Shaping a minibinder against TonB

The surface covered by this binder combined two short helical stretches of the target with a neighbouring strand and the loops around them. It offered exposed tyrosine rings, nonpolar side chains and a few charges. The target was TonB from Enterobacterales, and the binder was an 87-residue protein that laid two helices across this surface. All structures and binding effects here were computed estimates, and it would take experiments to confirm them.

Target sequence: MKIPLLLIASLLLSACASSPPDAANIPKQIKRVRPSYPYYALSHHIEGYVRFAFDVDAEGKVSEMRILQSEPRGLFEPYVIAAVSQWRYEKHKPVKDLQMTIRFRLQQDADPAKSTMIF

Starting binder sequence: SKEEKFRRLMEFIIDMAQEGRLRMSLDDFAKMVEEFQKFEKKAFENGFSEELVEEFFDSLPKDGPPEFREFFKQMREEWRRIDAEEQ

Predicted starting complex, target first:
């Protein structure tokens, strides 16, 4: 007696057993502080971005950050870190490796002499 | 320019943190960045000066584990090296 169908069914069940994390396990953001636009970047009309990862502890605080990518380097990262360190999340839902990109954009369709920050 | 030289120092700081050679609490790092933001605003309003750079370094936390104090010492040493370059 050969049971190749049971092997196929077992493989399909294993594939279906894996599912993405439930959105209910991701903490809601309670407080968000926007990064300040670096004065050097504003005065030289430099735009850019920072992609980073961060952890949220059980107290709803950002406990660690990791800069994954940035352009230009060394300009926007400190301002992102200062803002993100003030973020607060729902308590009792600790999580690791949340990722986000913050873009530093100037509103260039308006008067160029009155550039505005767009996050 | 001295502004560009100081930004190179900030690149050095970010590189050290990313390479895992220095770990600071997020709270301590954020405090350092708050002082840097104040410095940059003052430099825009009043112009870049050596007095402002020294004020920034003097505002950094002096308490805490020896690795934080050593890190701040390395920052000052790197600044002196960068500032001494002919540009």
């Amino acid at each position: 007696m050969k049971i190749p169908l049971l092997l196929i069914a077992s493989l399909l069940l294993s594939a279906c057993a894996s599912s993405p994390p439930d959105a209910a396990n991701i903490p809601k953001q309670i407080k968000r502080v926007r990064p300040s636009y670096p004065y050097y970047a504003l005065s030289h009309h430099i735009e850019g971005y920072v992609r980073f990862a961060f952890d949220v502890d059980a107290e709803g605080k950002v406990s660690e950050m990791r800069i994954l990518q940035s352009e230009p380097r060394g300009l926007f990262e400190p301002y992102v870190i200062a803002a993100v360190s003030q973020w607060r999340y729902e308590k009792h839902k600790p999580v690791k490796d949340l990722q986000m990109t913050i873009r530093f954009r100037l509103q260039q369709d308006a008067d160029p002499a009155k550039s505005t920050m767009i996050f | 320019s001295k502004e560009e030289k100081f930004r190179r120092l900030m690149e050095f700081i970010i590189d050290m943190a990313q390479e895992g050679r220095l770990r600071m609490s997020l709270d301590d790092f954020a405090k350092m960045v708050e002082e840097f933001q104040k410095f940059e605003k003052k430099a825009f309003e009043n112009g870049f000066s050596e007095e402002l750079v020294e004020e920034f370094f003097d505002s950094l936390p002096k308490d805490g584990p020896p690795e934080f104090r050593e890190f701040f010492k390395q920052m000052r040493e790197e600044w002196r090296r960068i500032d001494a370059e002919e540009q």

In the starting model, the binder's first helix ran from the target's Tyr40 past Arg73 and Pro78 to Ile67. Its second helix ran back from the target's Val62 and Met65, over Ile81 and Ala82, to Tyr79 and Tyr39. Each mutant carried replacements in the binder and was compared with the working design, meaning the best one so far.

The first mutant, p.Glu4Leu with p.Phe44Ser, scored about level with the starting design. Glu4 had only grazed the target's Tyr40, and leucine found no lasting contact. Phe44 had rested against the target's Tyr39, a contact the small serine gave up. That ring contact seemed dispensable, although the paired replacements could have masked each other. Neither was kept.

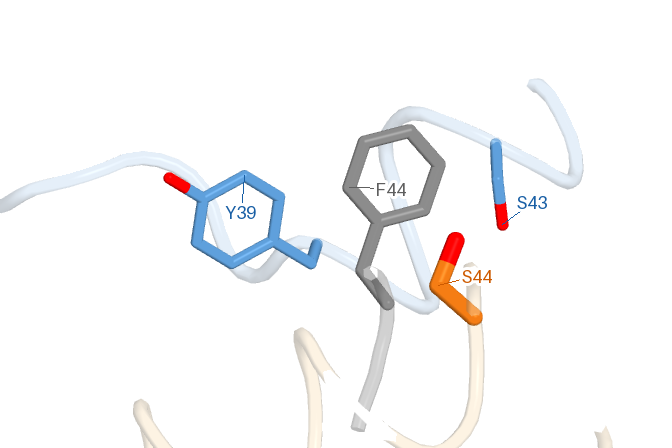
The binder's p.Phe44Ser is shown near Tyr39 and Ser43, with the old side chain gray, the new one orange and target residues blue. These views use one predicted model apiece and draw its polar contacts as dashes; the text follows the consensus of the predictions, so the two can differ.

With p.Asp15Phe, the score again hardly moved. Asp15, in the first helix, had formed a salt bridge with the target's Arg73, whereas phenylalanine had no stable partner. Exposed salt bridges often contribute little because water competes for both charges, which may explain the tolerance. Aspartate stayed.

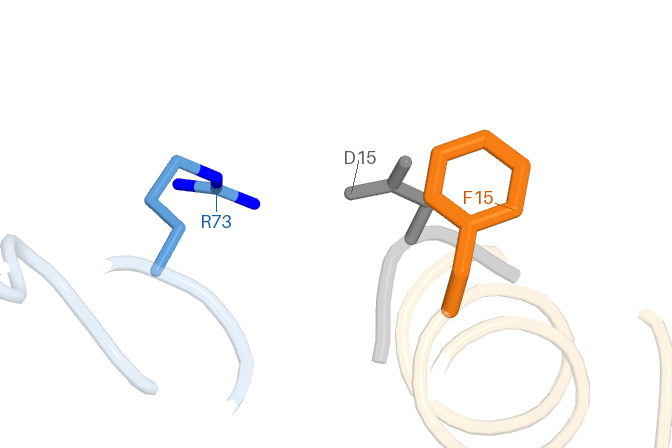
Binder replacement p.Asp15Phe is shown with the target's Arg73.

The pair p.Glu4Phe and p.Phe29Tyr also scored on a par with the working design and was left behind. Phenylalanine at position 4 did not settle onto the target. In the second helix, Tyr29 lay against the target's Ile81 just as Phe29 had, so the added hydroxyl appeared to be accommodated without offering anything new.

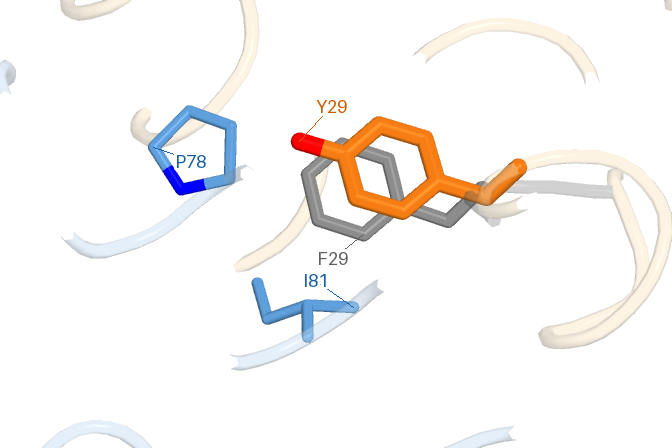
Binder replacement p.Phe29Tyr is shown beside the target's Pro78 and Ile81.

Next came p.Ala17Phe, which scored above the working design. Alanine, in the first helix, had made no sustained contact, but the phenylalanine ring reached the target's Met65 and Ile81. It probably covered nonpolar surface that a methyl group was too short to reach, outweighing a lost contact between the binder's Arg7 and the target's Leu75. Phe17 was carried forward.

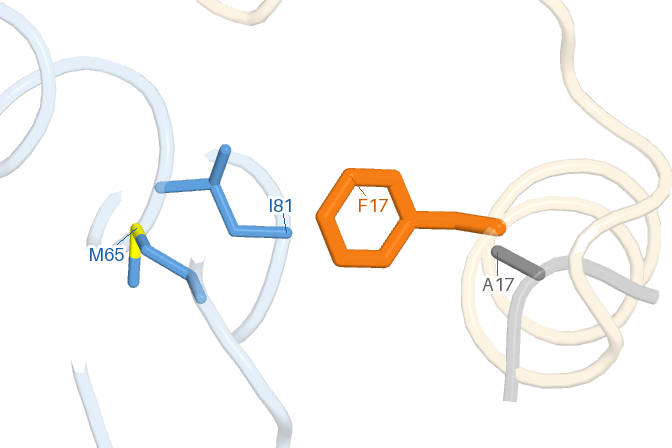
Binder replacement p.Ala17Phe is shown with the target's Met65 and Ile81.

On that background, p.Ile14Thr scored higher than the working design. Isoleucine had touched the target's Glu77 and Pro78, while threonine touched Gly74 and Glu77. Nearby, the binder's Glu11 gained a salt bridge to the target's Arg73, and its Met10 reached Tyr79, though its Gln18 lost a hydrogen bond to the Ile67 backbone. A smaller, more polar side chain may have suited this partly charged edge and let the helix settle differently. Thr14 joined Phe17 in the working design.

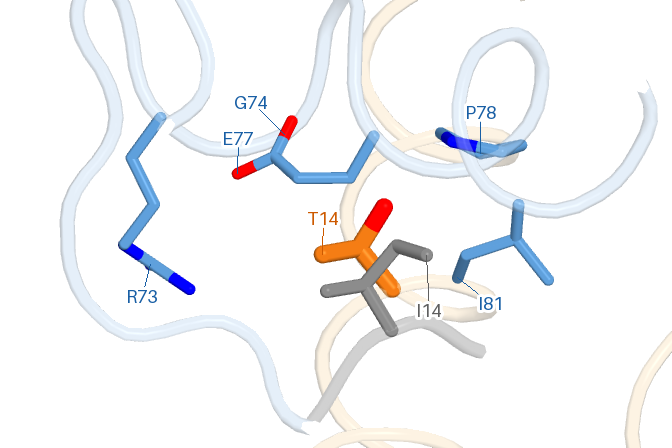
Binder replacement p.Ile14Thr is shown among the target's Arg73, Gly74, Glu77, Pro78 and Ile81.

The mutant p.Arg7Met scored below this working design and was dropped. Arginine had lain against the target's Tyr40, and methionine touched both Tyr40 and Leu75. Elsewhere, however, the binder's Glu4 lost a hydrogen bond to Tyr40, and its Glu11 lost the bridge to Arg73. Extra nonpolar contact evidently did not make up for removing a polar side chain from this neighbourhood.

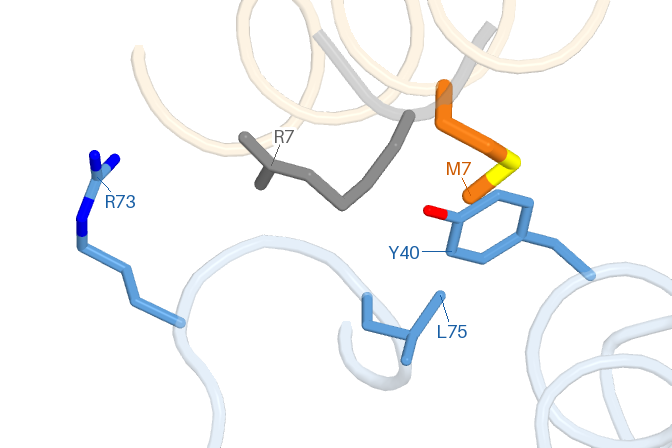
Binder replacement p.Arg7Met is shown with the target's Tyr40, Arg73 and Leu75.

Shortening a second-helix side chain with p.Gln37Asn also gave a score below the working design. Both amides touched the target's Tyr79, so the contacts did not explain the drop. Asparagine's shorter reach or its weaker preference for helices might have contributed. Glutamine was retained.

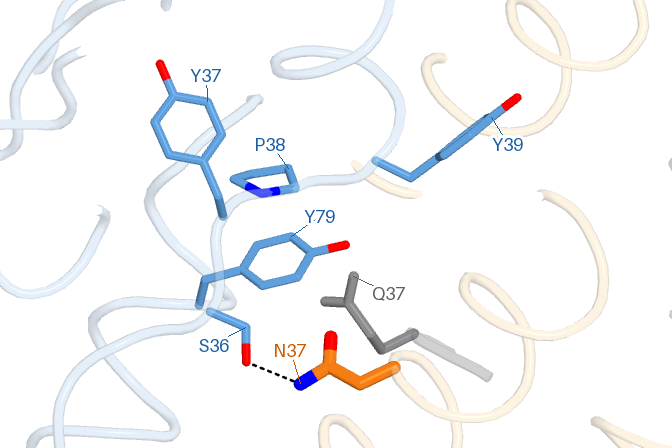
Binder replacement p.Gln37Asn is shown near the target's Ser36, Tyr39 and Tyr79.

Combining p.Arg7Tyr with p.Asp15Glu left the score essentially unchanged. Tyr7 kept arginine's contact with the target's Tyr40, added a hydrogen bond to that residue's backbone and reached Leu75. Glu15, despite having the same charge as aspartate, did not hold the bridge to the target's Arg73, and the binder's Met10 slipped off Pro78 and Tyr79. Gains and losses may have cancelled, and the pair was not adopted.

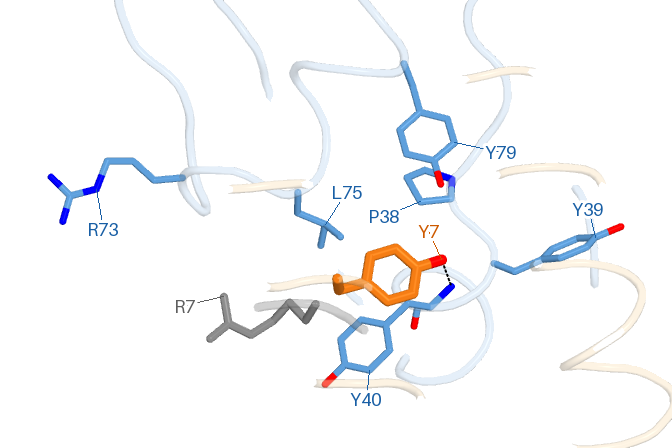
Binder replacement p.Arg7Tyr is shown with the target's Tyr40, Arg73, Leu75 and their neighbours.

For p.Phe29Leu, the score fell below that of the working design. Phenylalanine by now spanned the target's Pro78 and Ile81, but leucine reached only Ile81. A new hydrogen bond from the binder's Gln18 to the target's Arg73 did not compensate. Since tyrosine had been tolerated here, a broad ring seemed to matter beyond simple hydrophobicity, and Phe29 stayed.

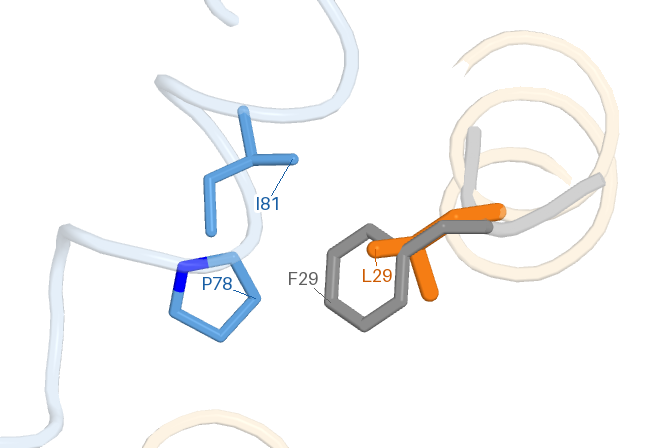
Binder replacement p.Phe29Leu is shown against the target's Pro78 and Ile81.

The replacement p.Glu34Pro scored lower than the working design and was discarded. Glutamate had only brushed the target's Gln86, and proline made no steady contact. Proline cannot donate a backbone hydrogen bond, so it probably strained the second helix. Contacts shifted some distance away: the binder's Glu3 moved from the target's Tyr40 to Tyr39, and its Glu11 let go of Arg73 and Gly74.

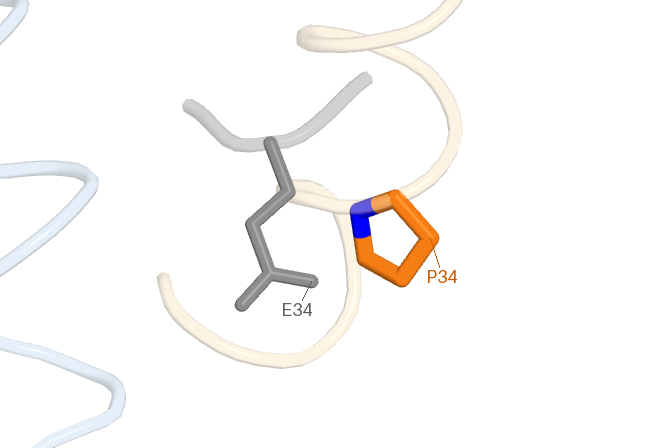
Binder replacement p.Glu34Pro is shown with the old binder laid onto the new pose and no target residue close enough to draw.

Together, p.Arg7Tyr and p.Glu40Lys scored far below the working design, and neither was kept. The mutant could not be placed reliably on the target, so its contacts were unknown. Before the change, Arg7 had touched the target's Tyr40, while the binder's Glu40 had accepted hydrogen bonds from the backbone of Tyr39 and Tyr40 and also bonded to Tyr79. Lysine reverses the charge and cannot accept those bonds. With Tyr7 tolerated in an earlier pair, Lys40 was the likelier cause, although it was never tested alone.

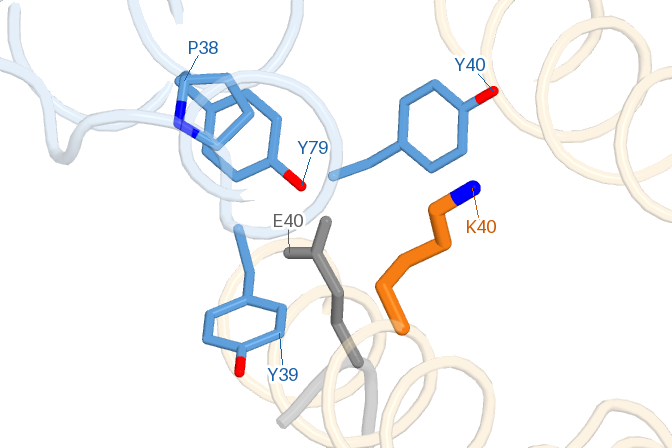
Binder replacement p.Glu40Lys is shown with the target's Pro38, Tyr39, Tyr40 and Tyr79.

The mutant p.Glu11Ser scored roughly even with the working design, which kept its glutamate. Serine preserved the contact with the target's Gly74 but lost the salt bridge to Arg73, again suggesting that an individual bridge there counted for little. The binder's Glu40 also lost its bonds to the target's backbone in this model, a caution against explaining the lysine result by those bonds alone.

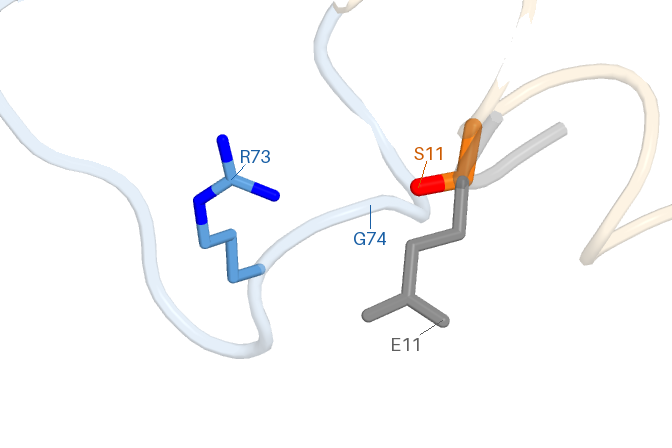
Binder replacement p.Glu11Ser is shown beside the target's Arg73 and Gly74.

With p.Phe17Asp, the score dropped far below the working design. The ring had covered the target's Met65, Ile67 and Ile81, whereas aspartate only skimmed Ile81. This removed nonpolar contact and put a charge beside a greasy patch, where shedding water would be costly. Alanine, phenylalanine and aspartate together pointed to a site that preferred a large hydrophobic group, and Phe17 remained.

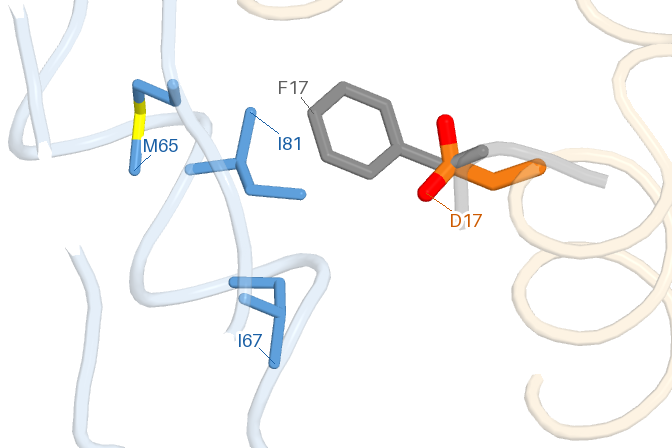
Binder replacement p.Phe17Asp is shown with the target's Met65, Ile67 and Ile81.

The mutant p.Phe29Val likewise scored well below the working design, a large loss. Like leucine, valine touched the target's Ile81 but missed Pro78, and the binder's Glu11 also came away from Arg73 and Gly74. Valine is smaller still and less comfortable in a helix, which could explain why it fared worse than leucine. Phenylalanine was again retained.

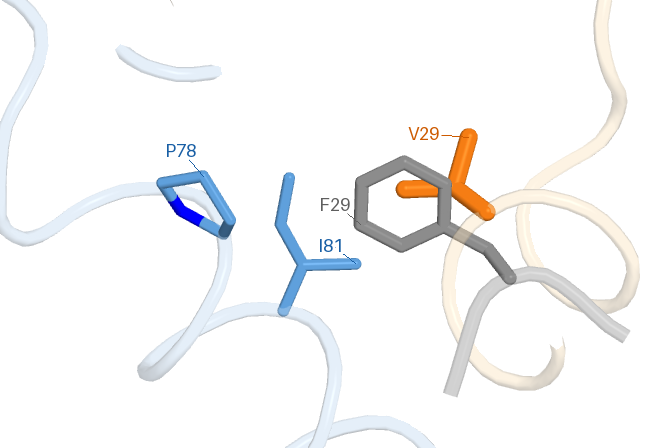
Binder replacement p.Phe29Val is shown against the target's Pro78 and Ile81.

The neighbouring replacements p.Phe36Tyr and p.Gln37His scored far above the working design. Phe36 had no persistent target contact at this stage, but Tyr36 lay against the target's Tyr79. Gln37 had touched only Tyr79, while His37 hydrogen-bonded to it and also contacted Ser36 and Tyr39. Rings bearing polar atoms plausibly suited this tyrosine-rich site, offering both flat surface and hydrogen bonding. The first helix adjusted too, with the binder's Arg7 bonding to the target's Gly74 backbone. Both replacements were carried forward, and their separate contributions remained unknown.

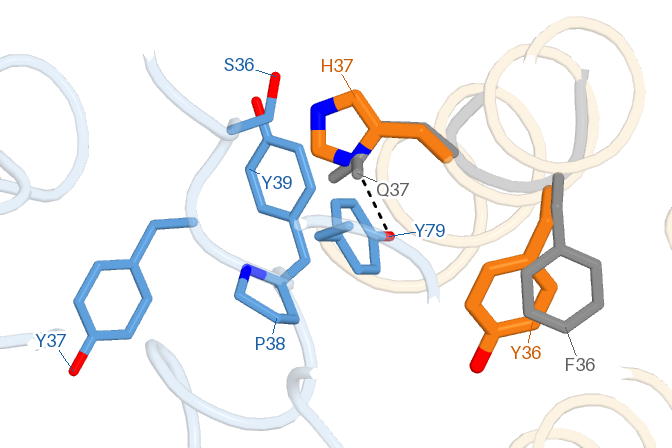
Binder replacements p.Phe36Tyr and p.Gln37His are shown with the target's Ser36, Tyr39, Tyr79 and their neighbours.

Against this new working design, p.Glu3Asp scored lower and was set aside. Glutamate had made only glancing contact with the target's Tyr40, whereas aspartate rested against it and hydrogen-bonded to His44. Meanwhile the binder's Arg7 lost its bond to the Gly74 backbone. That loss may have mattered, but the local contacts alone would have suggested an improvement.

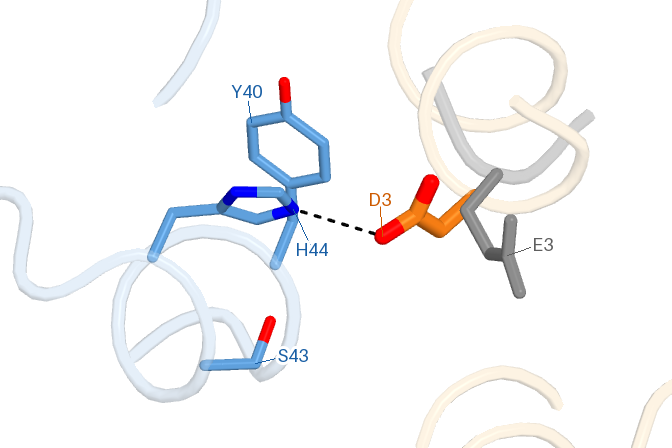
Binder replacement p.Glu3Asp is shown near the target's Tyr40, Ser43 and His44.

The combination of p.Glu4Asp and p.Arg7Tyr scored below the working design and was not kept. Asp4 preserved the hydrogen bond to the target's Tyr40 but lost glutamate's close fit against it. Tyr7 touched Tyr40, Gly74 and Leu75, exchanging arginine's bond to the Gly74 backbone for one to the Arg73 backbone. The binder's Gln18 also left the target's Ile81. The loss could not be assigned to either replacement.

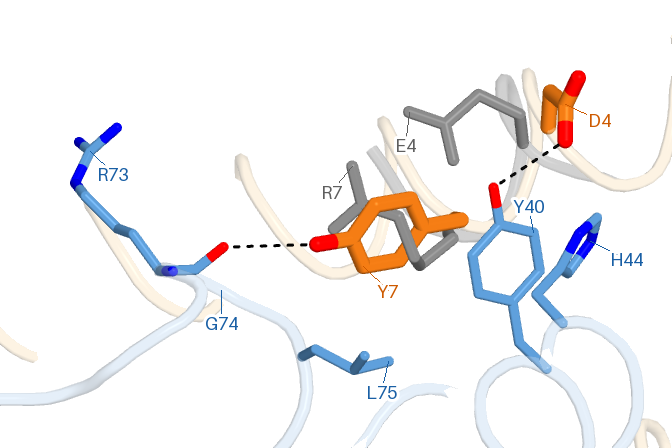
Binder replacements p.Glu4Asp and p.Arg7Tyr are shown with the target's Tyr40, His44, Arg73, Gly74 and Leu75.

The best design overall therefore carried p.Ile14Thr, p.Ala17Phe, p.Phe36Tyr and p.Gln37His. It scored far above the starting design, and its interface was predicted with confidence.

Final binder sequence: SKEEKFRRLMEFITDMFQEGRLRMSLDDFAKMVEEYHKFEKKAFENGFSEELVEEFFDSLPKDGPPEFREFFKQMREEWRRIDAEEQ

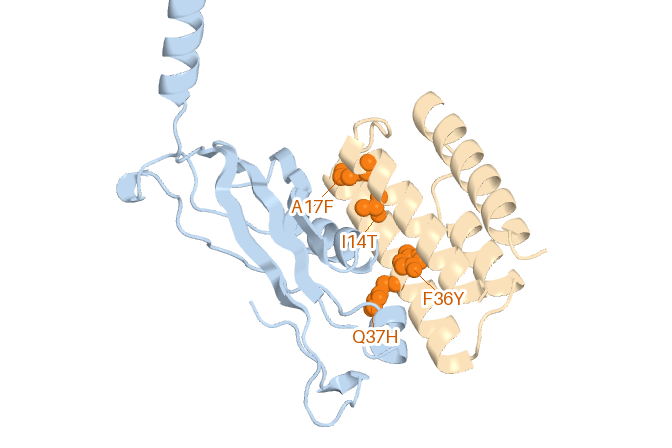
The whole final complex is shown with the target pale blue, the binder pale orange and the side chains that differ from the start as orange spheres.

Taken together, the predictions favored aromatic rings at binder positions 17 and 29, covering the target's nonpolar surface around Ile81 and Pro78. At the target's Tyr39 and Tyr79, they favored the polar rings of Tyr36 and His37 as a pair, with the acidic Glu40 kept alongside. On the first helix they favored the small, polar Thr14 and retaining Glu3, Glu4 and Arg7 near the target's Tyr40, while individual salt bridges to Arg73 appeared optional. They argued against a charge at binder position 17, smaller aliphatic side chains at 29, asparagine at 37, methionine at 7, proline within the second helix and, less certainly, lysine at 40.